The target is a MerR family transcriptional regulator from Bacillales.

Target sequence: MESYTPKQIANILNVSTTTLRRYEEQDLIPVVPRTKSNHRYYKSMHFQAFTAIRALLKGYDIPMVYEVMRMIKHGRFEEALWLVNEQQFHIQVEKQRVEEILGMIQNTDFTKYKNVKLNEWMSIGEAAKISGVNTSAIRHWEYEGLVHSERNKENGYRMFSIPELRKILVISSLRKTVYYIENMKKLLNDLDTQNYGNIKRSFQLALENLNNQLLLQLKGIAELMKYIHFFTGAVP

Starting minibinder sequence: MLEKLLETAKKYGAKNPVLLEENGKLHVAFQFPPSTLVIYYEVKSVEEAISIVESIGEKIRKRGGKHDLYF

The two are predicted to dock like this:
Amino acid sequence: MESYTPKQIANILNVSTTTLRRYEEQDLIPVVPRTKSNHRYYKSMHFQAFTAIRALLKGYDIPMVYEVMRMIKHGRFEEALWLVNEQQFHIQVEKQRVEEILGMIQNTDFTKYKNVKLNEWMSIGEAAKISGVNTSAIRHWEYEGLVHSERNKENGYRMFSIPELRKILVISSLRKTVYYIENMKKLLNDLDTQNYGNIKRSFQLALENLNNQLLLQLKGIAELMKYIHFFTGAVP
Amino acid sequence: MLEKLLETAKKYGAKNPVLLEENGKLHVAFQFPPSTLVIYYEVKSVEEAISIVESIGEKIRKRGGKHDLYF
Repeated sequence: MESYTPKQIANILNVSTTTLRRYEEQDLIPVVPRTKSNHRYYKSMHFQAFTAIRALLKGYDIPMVYEVMRMIKHGRFEEALWLVNEQQFHIQVEKQRVEEILGMIQNTDFTKYKNVKLNEWMSIGEAAKISGVNTSAIRHWEYEGLVHSERNKENGYRMFSIPELRKILVISSLRKTVYYIENMKKLLNDLDTQNYGNIKRSFQLALENLNNQLLLQLKGIAELMKYIHFFTGAVP
Repeated sequence: MLEKLLETAKKYGAKNPVLLEENGKLHVAFQFPPSTLVIYYEVKSVEEAISIVESIGEKIRKRGGKHDLYF
């Protein structure tokens, strides 16, 4: 039976023994046996548990990894696998969003809205209808300085130009990917200054990060499946 | 200096910080999860890159990190 000291595993995985003990305290690994002298020693299953934790943390967030490891420790293997699969669904959706954006940039899709006959000036209601968002969202974005309206001389209502409608369409399309108002301000400034190269580069780098994240996630899943094998006897 | 950039990114929760020389000019690129957008700025120096990460990170922290664009 292969056994390891804490120092041996810490050295192999390039972590501290304090880190290994923290994983035990967080309920992430199987019960740790003791020698007759009351010293911790680890079996191959503990080594594989630590290996899986370290690999998974390269591609997933701490709370997700900890929950998966706890589920496995307590025999909830199918729940753990579905939690992992949920994360794979999320990264796939985000990749598709980034590819859609890059396609819009490369195919000048931002100009598609110019092919629709539009009034030179539009009310907030017309802008909301065209963009598929609530007027409250447009008012919020105006409050945050992302878009600007002018007042109609005759009735005092907000009116939006075609360039501002374009911004509303950009925000409506990209808000889940861009997420933060500060990120959107940067993007809209690049649009205003016609810095399309920067916009394209930002999303190309996002796709490169997603590709690398997927690779790290799949490597972590491979180590997780080796770990699960200790409990199920499934072929790795 | 590069170590300070990495430390600053970690402090504010920025991921994947890199310095890139593109089109003869220095750029910083980094990402604030859960945003997929990579923030990409031309900078004159590593010190400016650090300052930009701090400035944007602080503005994001002030807003609490909620879904600011959802309404």

Every structure and every verdict on binding here came from computational prediction, not from measurement.

## Step 1: Y70P

The binder's Y70, in the C-terminal loop, only grazed the target's R175. With proline there, the design was about as good a predicted binder as its parent, the starting design, which was retained. P70 rested against the target's H140, so one peripheral contact may simply have replaced another.

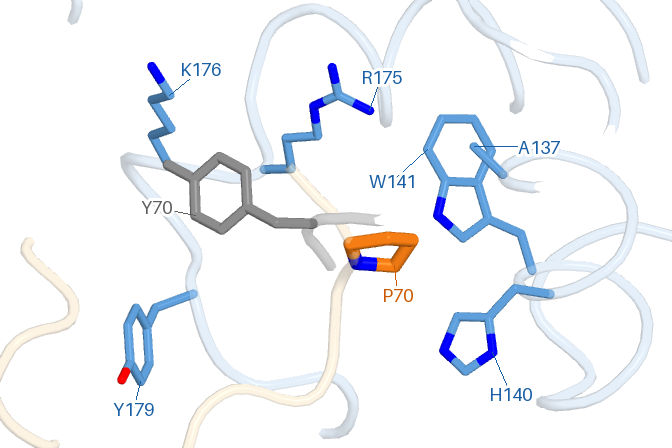
Y70P near the target's H140, R175 and Y179, with the old side chain gray, the new one orange and target residues blue. These views use one predicted model apiece and draw its polar contacts as dashes; a bond that most other predictions lack is treated as absent in the text.

## Step 2: V38I

Binder loop residue V38 lay against the target's L205 and A206, its backbone hydrogen-bonded to S202. Isoleucine made a poorer predicted binder and was dropped. I38 had the same partners, so the contacts do not explain the loss, though the extra methyl may have fitted awkwardly against the target helix.

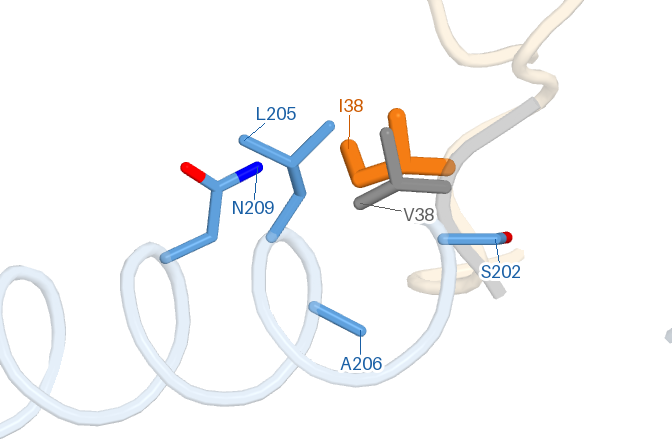
V38I beside the target's S202, L205, A206 and N209.

## Step 3: Y40L

On the binder's third strand, Y40 touched the target's N198, R201 and L205 and made a backbone hydrogen bond to K186. The leucine variant was neither a better nor a poorer predicted binder, and the parent stood. L40 still met R201 and L205, and its backbone bonded to both K186 and N198, suggesting that the aromatic ring was dispensable.

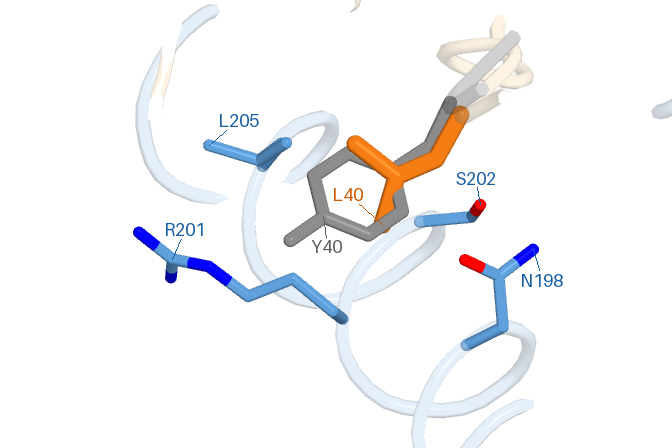
Y40L with the target's N198, R201 and L205.

## Step 4: L37D

The binder's loop residue L37 nestled among the target's V178, N183 and F203. Aspartate gave a far poorer predicted binder and was discarded. The variant could not be placed reliably on the target, so its contacts are unknown. Most likely this largely hydrophobic site could not repay the cost of stripping water from a carboxylate.

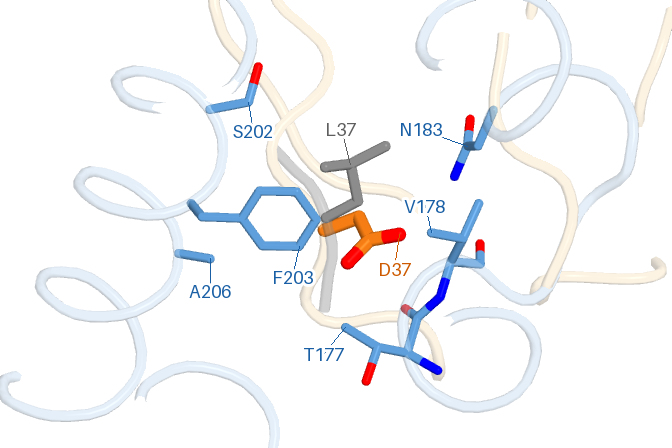
L37D, laid onto the parent's pose, among the target's V178, N183 and F203.

## Step 5: T36V

In the same binder loop, T36 hydrogen-bonded to the target's E94, touched E94, T177 and L210, and paired backbone to backbone with T177. The valine variant was a better predicted binder and became the parent. V36 kept the backbone pairing and the packing with E94 and T177 but lost the hydrogen bond to E94. Valine is nearly threonine's shape, with a methyl for the hydroxyl, so the site probably preferred a nonpolar group.

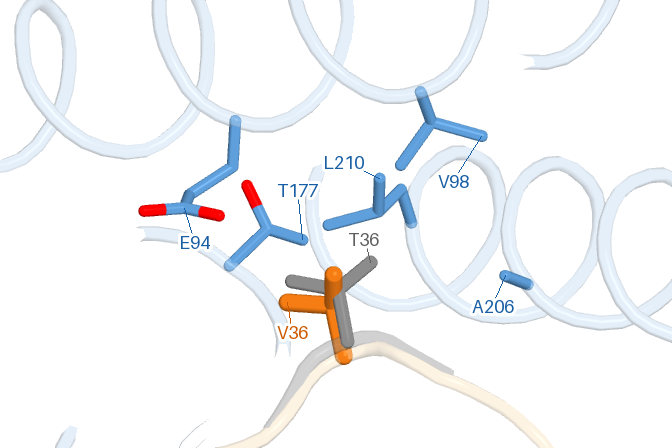
T36V surrounded by the target's E94, V98, T177 and L210.

## Step 6: V38A

This mutation trimmed the binder's V38, which sat on the target's L205 and A206. The result was a poorer predicted binder, so valine stayed. A38 kept the backbone bond to the target's S202 and touched S202 and L205, but not A206. With isoleucine also unfavorable, valine's size seemed the best match in this setting.

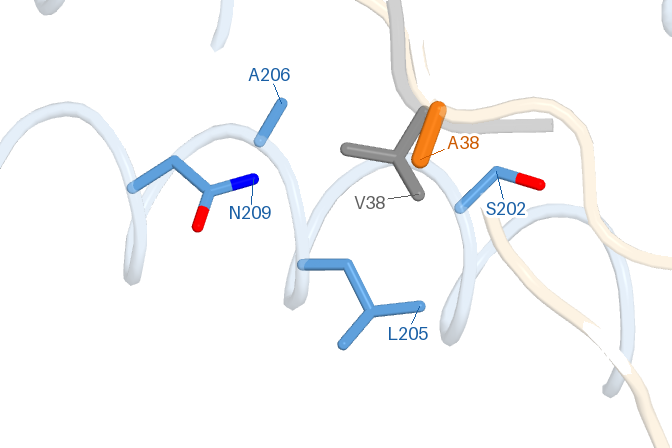
V38A against the target's S202, L205 and A206.

## Step 7: V18R, V38A and D68K

The binder's V18, on the first strand, had no persistent target contact, while V38 lay on the target's L205 and A206. Binder loop residue D68 made a backbone bond to the target's H140 and sat near the like-charged E144. Together the three mutations produced a better predicted binder, and all were carried forward.

R18 formed a salt bridge with the target's E208 and a hydrogen bond to N209, which lost its bond to the binder's Q31. A38 held on to the target's S202 and L205, and K68 leaned on its Y179. The new salt bridge and the relief of charge repulsion could both have helped, but this step could not separate them.

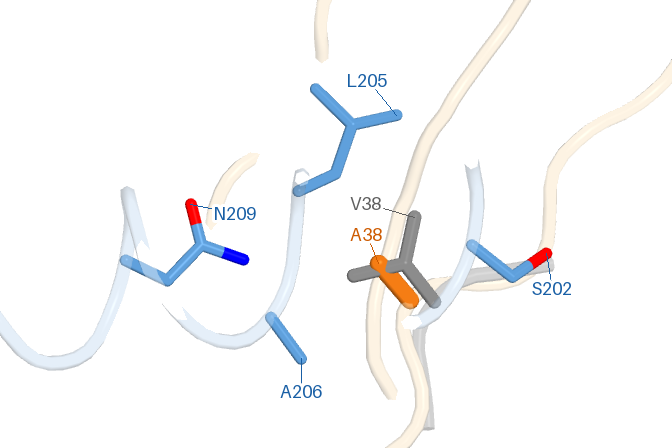
V38A, one of the three mutations, beside the target's S202, L205, A206 and N209.

## Step 8: P34L, R63H and F71L

In the binder's loops, P34 lay against the target's Y179 and Y180, and F71 against its R175 and K176. R63, on the binder's second helix, formed a salt bridge with the target's E144. Changing all three gave a far poorer predicted binder, and none was kept.

L34 touched the target's V178 instead of the tyrosines, H63 found no lasting partner, and L71 only brushed the target's A137. The binder's S35 also lost its hydrogen bonds to the target backbone at T177 and V178. Any of these losses could have mattered.

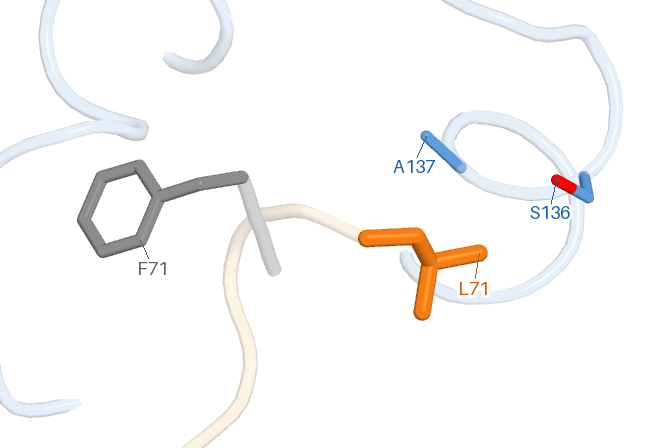
F71L near the target's S136 and A137, with the parent laid onto the new pose.

## Step 9: K68W

The binder's K68 rested on the target's Y179. With tryptophan in its place, the design was a far poorer predicted binder and was set aside. Yet W68 contacted the target's W141, I171, R175, Y179, Y180, I181 and M184, and hydrogen-bonded to the backbone of V178 and Y179. The ring may have competed for the surface used by the binder's L69, and the salt bridge from binder K59 to target E182 disappeared, but the contacts give no clear explanation.

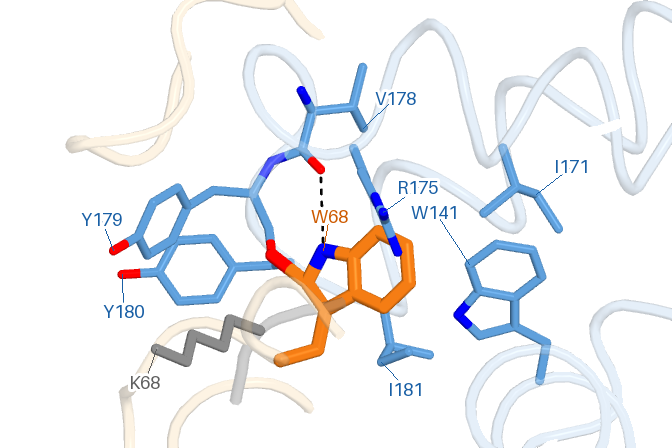
K68W among the target's W141, I171, R175, Y179 and I181.

## Step 10: K59R

From the binder's second helix, K59 packed against the target's E182 and formed a salt bridge with it. Arginine made this a poorer predicted binder, so lysine remained. R59 preserved both interactions. The binder's H67 lost contact with the target's I181, but the cause of the decline was not evident.

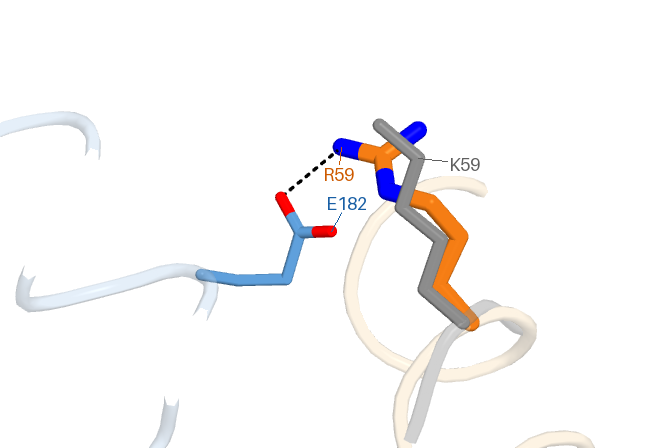
K59R opposite the target's E182.

## Step 11: A38L

The parent's A38 touched the target's L205 and made a backbone bond to S202. Leucine yielded a far poorer predicted binder and was rejected. L38 kept those contacts and also reached the target's A206 and N209. As with isoleucine, added bulk probably hindered the loop from seating closely against this helix.

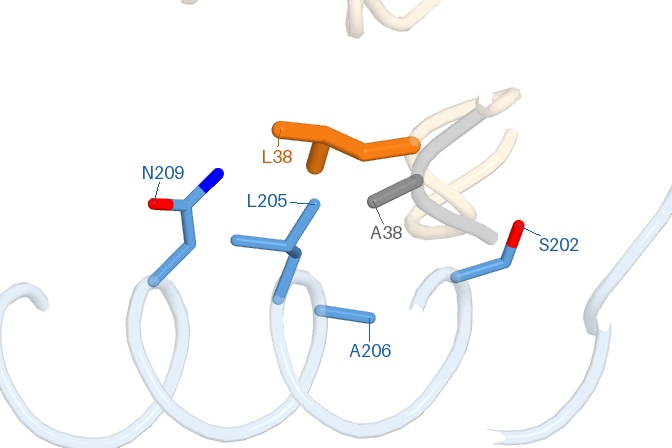
A38L alongside the target's L205, A206 and N209.

## Step 12: K68F

Here phenylalanine replaced the binder's K68, which lay on the target's Y179. A far poorer predicted binder resulted, leaving the parent unchanged. F68 touched the target's I181 instead, while its binder neighbors H67 and L69 lost their packing with I181 and Y179, respectively. Taken with the tryptophan result, this suggested that an aromatic ring here disturbed the loop, or that the positive charge was useful.

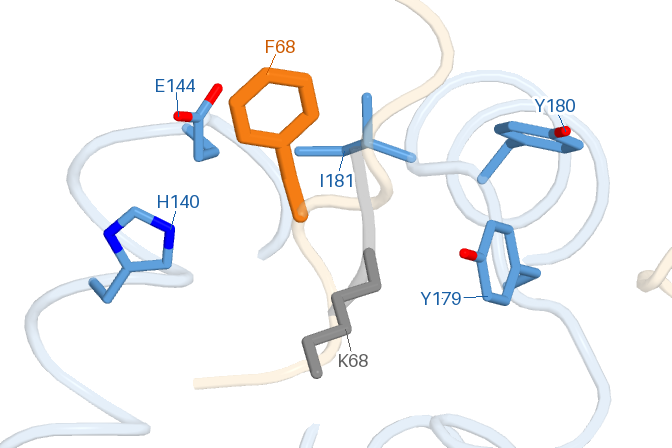
K68F near the target's H140, E144, Y179 and I181.

## Step 13: I39L

On the binder's third strand, I39 touched the target's N183. Moving to leucine gave a better predicted binder, which became the parent. L39 touched the same residue, so the contacts leave the gain unexplained. Shifting the side chain's branch away from the backbone may have eased the local fit.

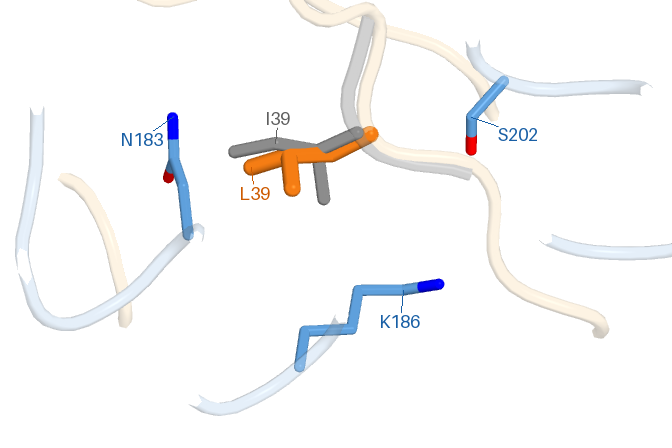
I39L with the target's N183, K186 and S202.

## Step 14: L20K

The binder's L20, on the first strand, packed against the target's L205. The lysine variant was a far poorer predicted binder and was not retained. K20 still reached L205 but brought its charge close to the target's R201. Repulsion, along with a less hydrophobic partner for L205, was the likely cost.

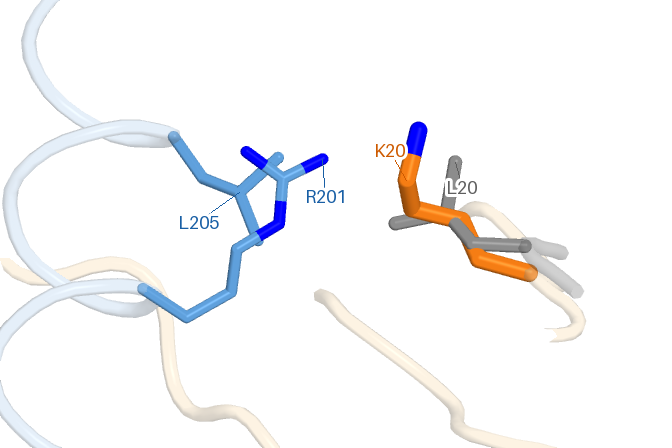
L20K next to the target's R201 and L205.

## Step 15: R18V

This mutation returned the binder's R18, which bonded to the target's E208 and N209, to the original valine. The revertant was a far poorer predicted binder, so arginine stayed. V18 made no persistent target contact, and the binder's S35 and L37 lost hydrogen bonds to the target's T177 backbone. Tested alone, R18 clearly mattered in this parent, which supports a role for it in the gain at step 7.

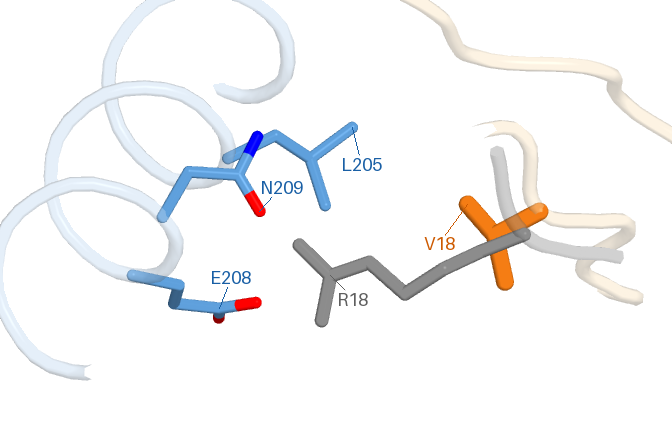
R18V facing the target's L205, E208 and N209.

## The final design

The best design came from step 13 and carried V18R, T36V, V38A, I39L and D68K. It was a far better predicted binder than the starting design, with a confidently modelled interface.

Final sequence: MLEKLLETAKKYGAKNPRLLEENGKLHVAFQFPPSVLALYYEVKSVEEAISIVESIGEKIRKRGGKHKLYF

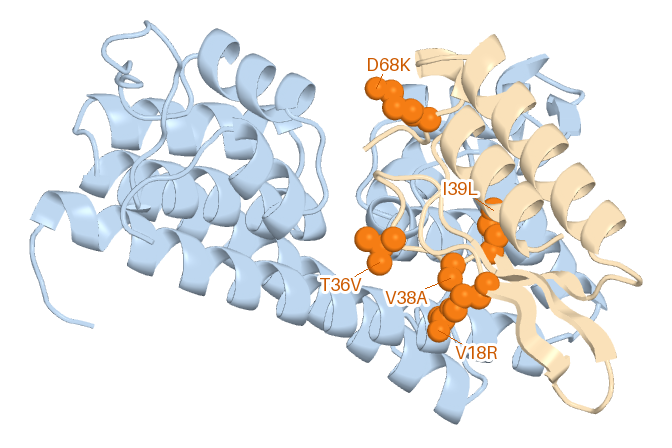
The final complex, with the target pale blue, the binder pale orange and the side chains that differ from the start as orange spheres.

## What the predictions favored

At the center of the interface, the binder's loop from 33 to 38 made hydrogen bonds to the target's T177, V178, Y180 and S202. The predictions favored valine at binder position 36, a hydrophobic leucine rather than an acid at 37, and leucine over isoleucine at 39. Position 38 needed to stay small: valine beat alanine in isolation, and anything larger fared poorly. Positions 40 and 70 tolerated the substitutions tried.

Around that core, the predictions favored complementary chemistry: arginine at binder position 18 for the target's E208 and N209, lysine over arginine at 59 for E182, and leucine at 20 for L205, avoiding a positive charge beside R201. Binder residues P34, R63 and F71 were best retained, though they were tested only as a group. At 68, lysine was much preferred to aromatic side chains, even one that touched far more of the target.